The target is hypoxanthine-guanine phosphoribosyltransferase from Mycobacterium tuberculosis.

Target sequence: MHVTQSSSAITPGQTAELYPGDIKSVLLTAEQIQARIAELGEQIGNDYRELSATTGQDLLLITVLKGAVLFVTDLARAIPVPTQFEFMAVSSYGSSTSSSGVVRILKDLDRDIHGRDVLIVEDVVDSGLTLSWLSRNLTSRNPRSLRVCTLLRKPDAVHANVEIAYVGFDIPNDFVVGYGLDYDERYRDLSYIGTLDPRVYQ

Starting nanobody, numbered sequentially along the chain: QVQLVESGGGLVQPGGSLRLSCAASGFTVSDYVMIWVRQAPGKGPEWIAYIYDDDPYYRDDSTKGRFTISRDNAKNTLYLQMTSLKPEDTALYYCARLASIYSPTIYRGPGTQVTVSS

This is the structural model for those sequences.
Amino acid sequence: MHVTQSSSAITPGQTAELYPGDIKSVLLTAEQIQARIAELGEQIGNDYRELSATTGQDLLLITVLKGAVLFVTDLARAIPVPTQFEFMAVSSYGSSTSSSGVVRILKDLDRDIHGRDVLIVEDVVDSGLTLSWLSRNLTSRNPRSLRVCTLLRKPDAVHANVEIAYVGFDIPNDFVVGYGLDYDERYRDLSYIGTLDPRVYQ
Amino acid sequence: QVQLVESGGGLVQPGGSLRLSCAASGFTVSDYVMIWVRQAPGKGPEWIAYIYDDDPYYRDDSTKGRFTISRDNAKNTLYLQMTSLKPEDTALYYCARLASIYSPTIYRGPGTQVTVSS
Repeated sequence: MHVTQSSSAITPGQTAELYPGDIKSVLLTAEQIQARIAELGEQIGNDYRELSATTGQDLLLITVLKGAVLFVTDLARAIPVPTQFEFMAVSSYGSSTSSSGVVRILKDLDRDIHGRDVLIVEDVVDSGLTLSWLSRNLTSRNPRSLRVCTLLRKPDAVHANVEIAYVGFDIPNDFVVGYGLDYDERYRDLSYIGTLDPRVYQ
Repeated sequence: QVQLVESGGGLVQPGGSLRLSCAASGFTVSDYVMIWVRQAPGKGPEWIAYIYDDDPYYRDDSTKGRFTISRDNAKNTLYLQMTSLKPEDTALYYCARLASIYSPTIYRGPGTQVTVSS
């Protein structure tokens, strides 16, 4: 919130850099992200308005922590129909998700999703292995409907087995941080998405 | 061209039974997710049950096993068998078609009134 005045109204690239020298380039500005979320929210609201009005059931947004936490909260406020939240936390246990696709649930949903209209909300889809596992896991719990929304989609994701109904941005195959995306738990608090200077991870 | 027409409602005494029918035209019911919904006076809609790929699904505790959804594919018709009816079951009952579990597109019928009263 830019309450008064002040320097906090300045767009990215001015003076409020949280991690000086660490960000090589800005891929998506805060303004680009928020404008796209407004478009996605309107599209989702248009698609689900009649379903919600006909069945009396609110759309359920399911998000895997922590990367999508900023996206899902901004998205929910942009969707012009009632929404509810559920959260999971998962990890790849003992192996890379790129090599096995095996995940372990660290925190499961609070409530049964039987008969719910579910929208999976992801921060980024790269290979689709984790998303494929998540989609299968949630489908086995008998939701009434299920779709996927992602803020970012990388090139390899177009070959995944999972249909993505709502895509924020198609981005190059770069490693990105910001707006919830991290490297070693840092950079999640940036209002934009950017790439790291190689010095940070070498 | 898609039509859903409900019938079988009416006035019934508490403890009674009714079978609601939803006749479909313009599509094959077995290809879609078919849903029964009710809306009581002064309240929002409440889904009751749906059938997908021959399996029925029920909203937990909404009707406590008193209602059964079924489908007759030869007649292209969806049914809701209601038993042990109570005054709080008084509502407009309608069926709806959801395109698939991967689509929010939905179409509903006009409904049939069920009134449970002595």

Every structure and outcome here is a computed prediction, not a measurement.

The first mutant gives the binder Val29Ile, Leu98Gln and Ile101Leu: a far worse binder, by prediction. In the starting design, our first template, Leu98 of the CDR3 loop rests on target Leu51, while Ile101 lies against target Arg144 and pairs its backbone with target Leu146. The mutant has no reliable pose, so no edit can be singled out.

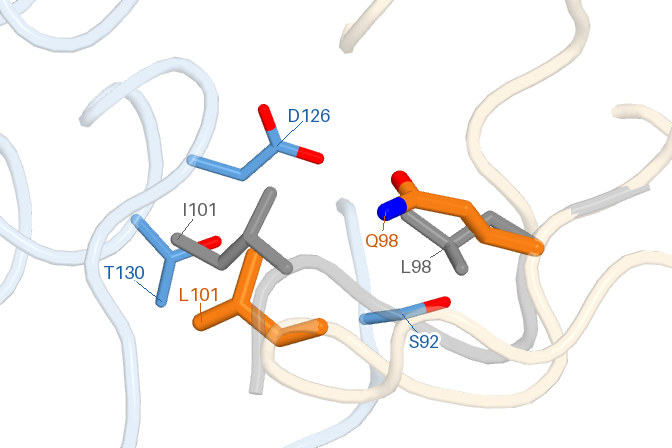
Ile101Leu and Leu98Gln, with old side chains in gray, new ones in orange, and target Ser92, Asp126 and Thr130 in blue. Throughout, dashed lines are the polar contacts of just the one model drawn; the text counts only contacts that most of the models share.

With Leu98Asp, Ser103Glu and Pro104Leu present, the binder's hold is predicted to loosen sharply. The template's Pro104 nestles against target Asp47, Tyr48 and Arg147. Losing that rigid ring while adding negative charges to CDR3 may explain why no convincing complex forms.

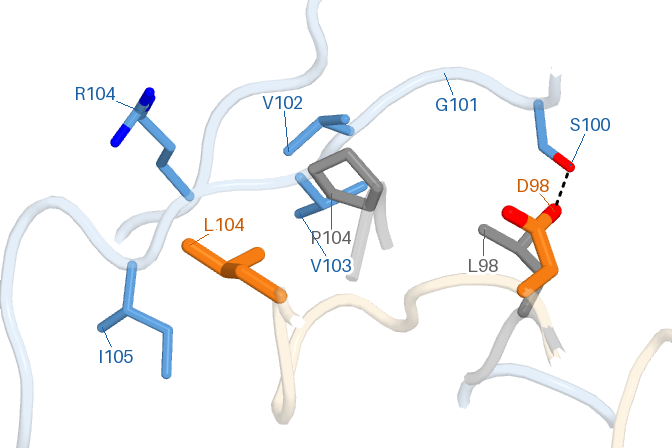
Pro104Leu and Leu98Asp, with target Val102, Val103 and Arg104.

Swapping in Tyr32Ser, Tyr52Phe and Ile101Leu is expected to leave an about equally good binder. Binder positions 32 and 52 make no lasting contact before or after, and Leu101 keeps isoleucine's partners. Elsewhere, packing on target Gly115 by Trp47 and on target Leu51 by Leu98 lapses. The template stays.

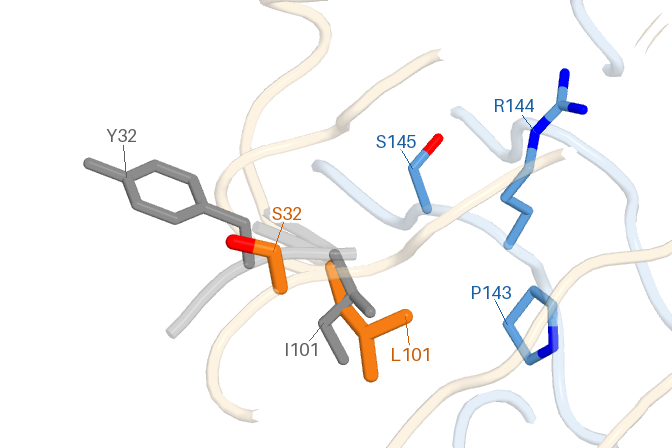
Ile101Leu and Tyr32Ser, with target Pro143, Arg144 and Ser145.

The predicted affinity of the Tyr57Thr and Ala96Ser mutant comes out far behind the template's. The binder's Ala96 only grazes target Thr54, but Tyr57 in CDR2 leans on target His114 and Asn142. Its lost ring is the likelier culprit, though the new pose is too uncertain to tell.

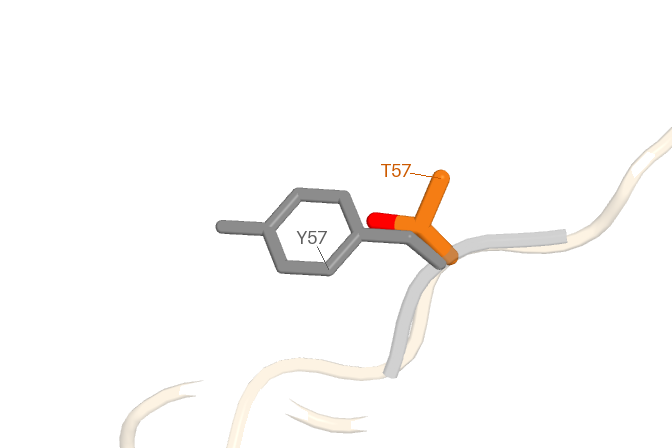
Tyr57Thr, with no target residue near enough to draw.

Next come Leu98Trp, Ile101Tyr and Tyr102Trp: a much poorer binder in the model. All three enlarge CDR3 residues that meet target Leu51 or the stretch from Arg144 to Arg147. The extra bulk may not fit there, and the binder finds no dependable placement.

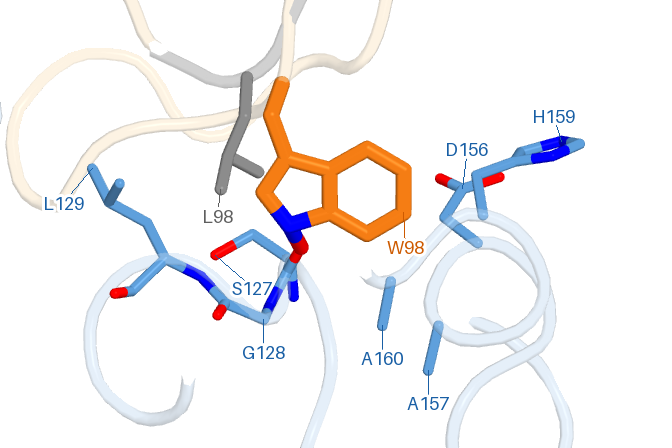
Leu98Trp, with target Leu129, Asp156 and His159.

Given Tyr50Glu, Tyr102Val and Ile106Thr, the modelled hold weakens greatly. The template's Tyr50 covers target Gly115 and Arg144 and hydrogen-bonds to the backbone of target Asn142, while its Ile106 lies along the target helix at Glu50, Leu51 and Thr54. Smaller, more polar replacements plausibly pack less well, and no clear pose emerges.

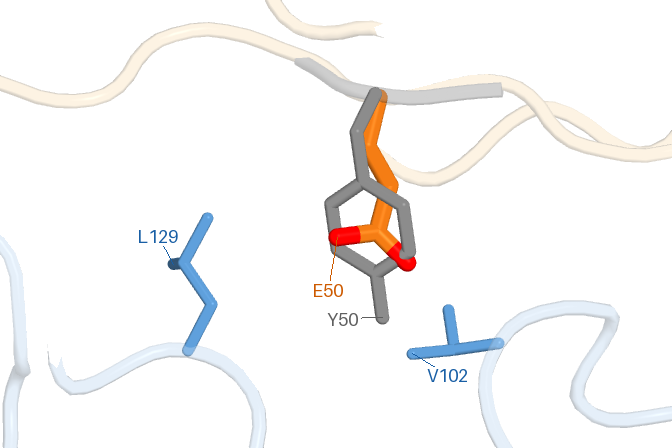
Tyr50Glu, with target Val102 and Leu129.

Introducing Tyr58Gln, Ile101Arg and Tyr102Ile leaves a weaker predicted binder. Binder position 58 loses its backbone hydrogen bond to target His114, and neighboring Tyr57 trades target Asn142 for Gly115. Arg101 bonds to the backbone of target Pro143 but gives up packing on target Arg144, perhaps because like charges repel. Ile102 keeps the bond to target Arg147, which uses the binder's backbone and needs no ring.

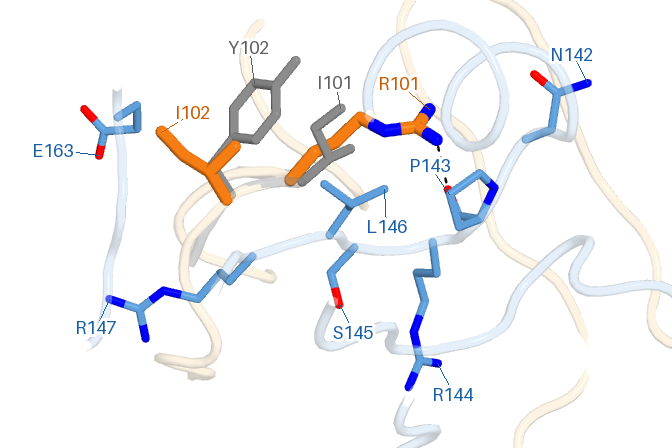
Ile101Arg and Tyr102Ile, with target Pro143, Arg144, Leu146 and Arg147.

For Leu98Arg, Thr105Ser and Ile106Phe, computed affinity falls far short of the template's. The binder's Leu98 and Ile106 both touch target Leu51, forming a small hydrophobic patch. A charge and a bulky ring could each disturb it, but there is no trustworthy pose to check.

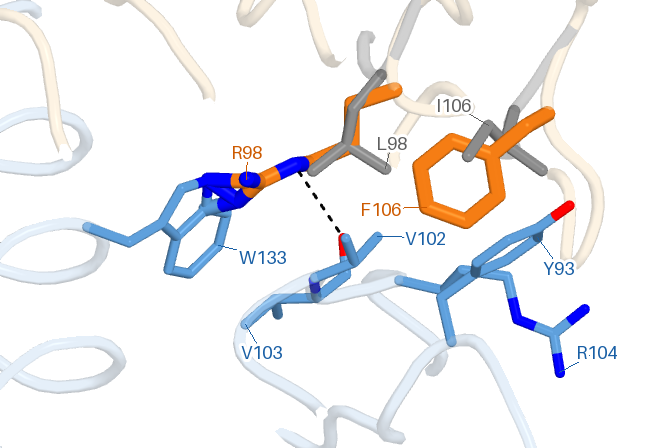
Ile106Phe and Leu98Arg, with target Tyr93, Arg104 and Trp133.

Now Asp54Glu, Leu98Gln and Ile101Met: a far better binder, by prediction. Gln98 stays against target Leu51 and adds a hydrogen bond to target Arg144, a natural partner for its amide oxygen. Met101 keeps the backbone pairing with target Leu146 but leaves target Arg144, which binder Val33 now touches. Glu54 has no stable contact. Gln98 also appeared in the first mutant, so any benefit seems to depend on its company. This becomes the template.

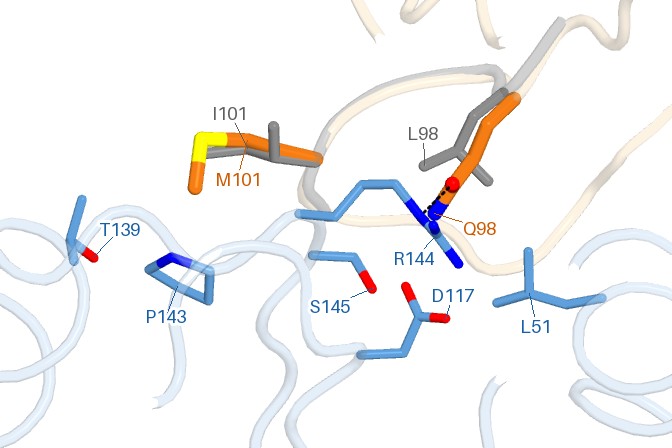
Ile101Met and Leu98Gln, with target Leu51, Pro143 and Arg144.

With Tyr50Asn, Met101Ile and Ile106Leu in place, the hold is expected to slacken severely. Asparagine probably cannot cover target Gly115 and Arg144 as the binder's Tyr50 does, and the other edits change side-chain branching in CDR3. Without a credible pose, their effects cannot be separated.

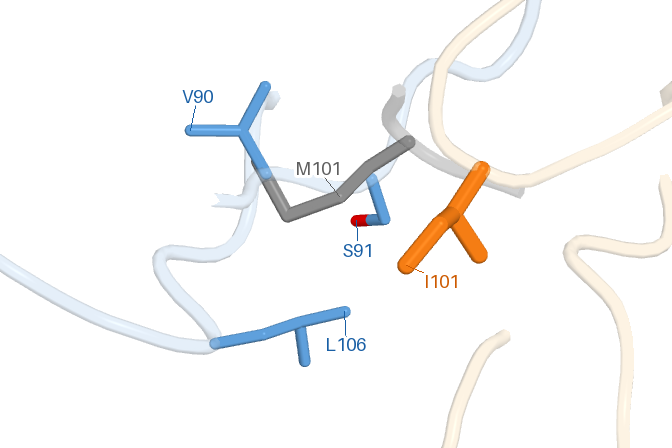
Met101Ile, with target Val90, Ser91 and Leu106.

Swapping in Pro56Ile, Gln98Met and Ile106Val leaves predicted binding about the same. Met98 replaces the hydrogen bond to target Arg144 with packing, the shorter Val106 still reaches target Glu50, Leu51 and Thr54, and Ile56 stays off the interface. Binder position 98 apparently need not be polar. The template is unchanged.

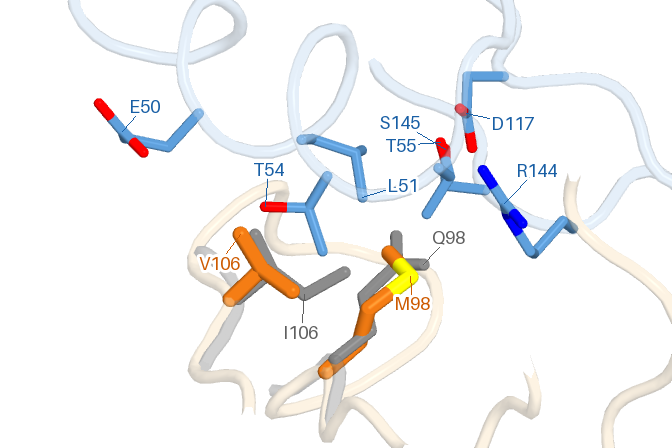
Ile106Val and Gln98Met, with target Glu50, Leu51, Thr54 and Arg144.

The modelled affinity of the Met101Ile and Tyr102Phe mutant lands far below the template's. These positions normally bond through their backbones to target Leu146 and Arg147, but here the pose is unreliable. The contacts do not explain it, since isoleucine docked in the starting design and phenylalanine removes only a hydroxyl. Perhaps the binder's Gln98 works well only alongside Met101.

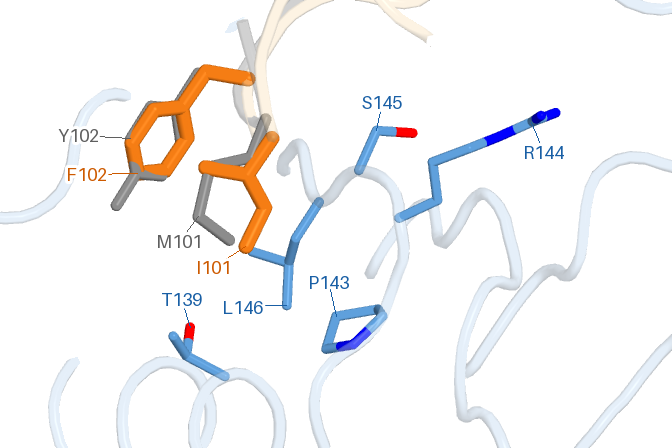
Met101Ile and Tyr102Phe, with target Thr139, Arg144 and Leu146.

Take Tyr52Arg, Gln98Leu and Met101Leu: a better binder in the model. Where tyrosine made no lasting contact, Arg52 reaches from CDR2 to hydrogen-bond with the backbone of target Pro143 and Arg144, a job that suits a long side chain tipped with donors. Leu98 presses on target Leu51 and Arg144, and Leu101 on target Ser145. The arginine is a plausible source of the gain, though it is never introduced alone. All three edits enter the template.

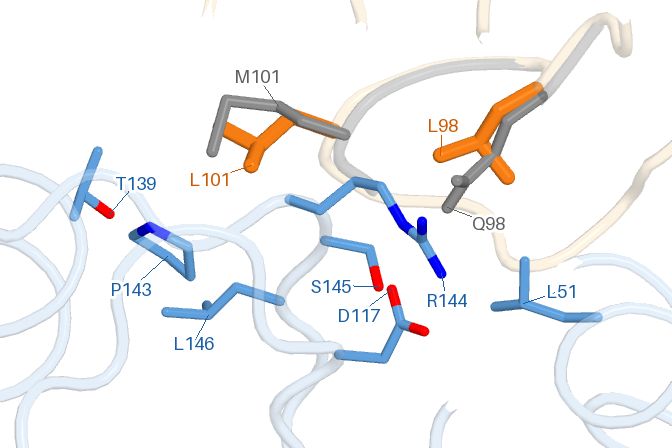
Met101Leu and Gln98Leu, with target Leu51, Arg144 and Ser145.

Once Tyr57Ser and Leu101Val are present, the predicted hold loosens. Val101 retains leucine's contacts, but Ser57 merely brushes target His114 and no longer reaches target Asn142. That points toward the missing ring, although binder Leu98 also slips off target Arg144.

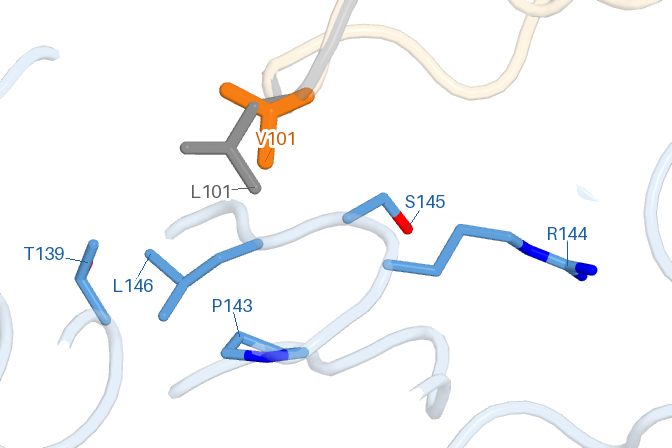
Leu101Val, with target Pro143, Ser145 and Leu146.

Bringing in Val33Ile and Leu101Met is expected to give a slightly stronger binder. Met101 keeps target Ser145 and Leu146 and extends to target Thr139 and Pro143, presumably helped by its longer, flexible chain. Ile33 in CDR1 only skims target Arg144. The template takes both edits.

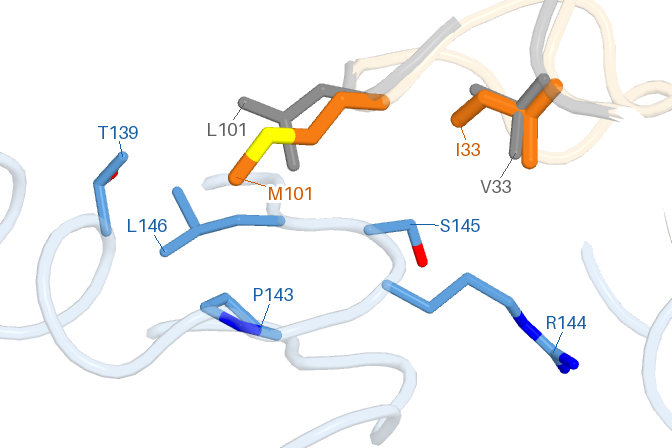
Leu101Met and Val33Ile, with target Thr139, Pro143 and Arg144.

The computed affinity of the Tyr50Asp, Met101Leu and Tyr102Phe mutant trails the template's. Aspartate might seem a good match for target Arg144, yet Asp50 loses that contact and hardly reaches target His114 and Gly115. Binder Trp47 also loses its hydrogen bond to target Gln57, and Leu101 withdraws from target Thr139 and Pro143. Phe102 keeps its backbone bond, so the cost probably lies with the other edits.

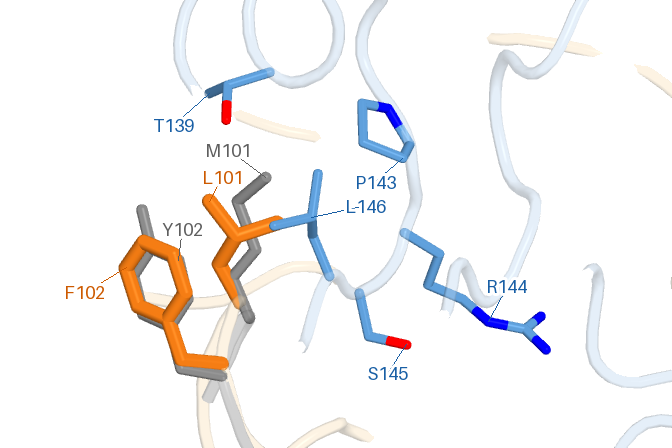
Met101Leu and Tyr102Phe, with target Thr139, Pro143 and Ser145.

Consider Val29Phe, Pro56Glu and Leu98Arg: a far worse predicted binder. Of the three binder positions, only 98 engages the target in the template. Arginine there would put a positive charge beside target Arg144 and hydrophobic Leu51, which may be why no settled pose appears.

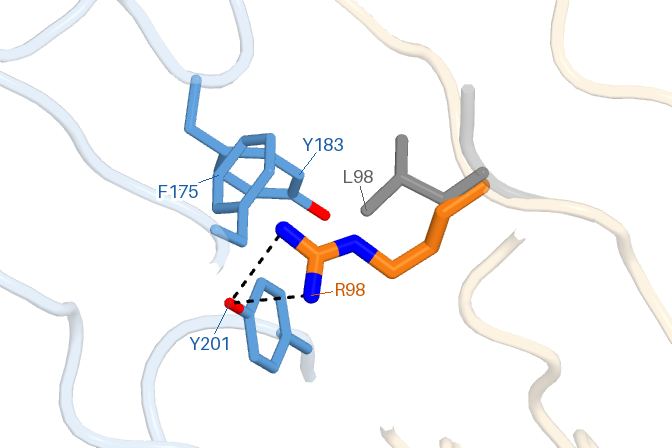
Leu98Arg, with target Phe175, Tyr183 and Tyr201.

With Met101Gly, Pro104Trp and Ile106Leu, the modelled hold loosens drastically, and the placement becomes uncertain. Glycine removes the side chain that lay across target Thr139, Pro143 and Ser145, while tryptophan may overfill proline's spot by target Tyr48. Both could also make CDR3 floppier.

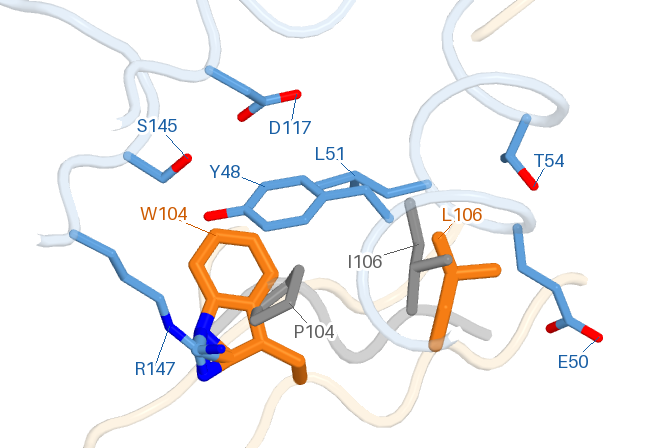
Pro104Trp and Ile106Leu, with target Tyr48, Leu51, Thr54 and Arg147.

Swapping in Arg52Ser, Pro104Val and Ile106Lys is predicted to leave a much weaker binder. Serine is probably too short for arginine's bonds to the target backbone, valine lacks proline's constraint, and lysine brings a charge to the patch around target Leu51. No reliable complex shows which matters most.

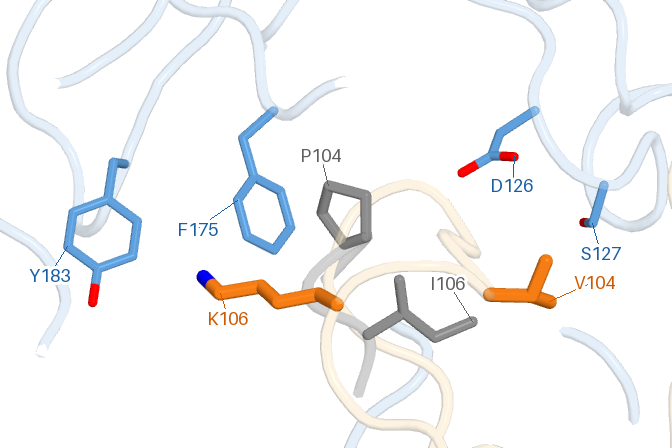
Pro104Val and Ile106Lys, with target Asp126, Phe175 and Tyr183.

The best design overall carries Val33Ile, Tyr52Arg, Asp54Glu and Ile101Met, and is predicted to bind far better than the start, with a confidently modelled interface.

Its sequence: QVQLVESGGGLVQPGGSLRLSCAASGFTVSDYIMIWVRQAPGKGPEWIAYIRDEDPYYRDDSTKGRFTISRDNAKNTLYLQMTSLKPEDTALYYCARLASMYSPTIYRGPGTQVTVSS

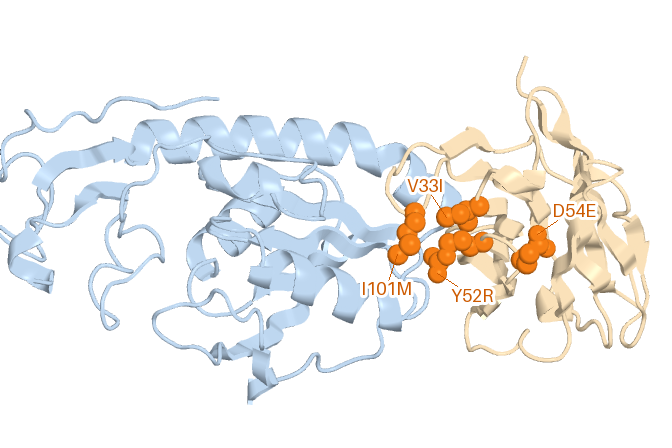
The whole final complex, with the target in pale blue, the binder in pale orange and side chains that differ from the start as orange spheres.

The predictions favor a binder that spans the target's helix from Asp47 to Thr55, its loop at His114 and Gly115, and its stretch from Asn142 to Arg147. The binder's framework residues Val37, Pro45, Trp47, Tyr94 and Arg108 cradle the end of that helix.

In CDR3, they favor leucine at 98, with glutamine or methionine also workable beside Met101. Methionine at 101 reaches furthest across the target, and leucine can serve too. The backbones of 101 and 102 should stay bonded to the target strand, with proline at 104 and isoleucine or valine at 106 against the helix. In CDR2, they favor tyrosines at 50 and 57 for broad packing, and arginine at 52 to reach the target backbone.

The predictions argue against charge or great bulk at binder position 98, small polar residues at 50 or 57, polar or aromatic residues at 106, and replacing Pro104. Because every mutant combines edits, these preferences are inferences from recurring patterns.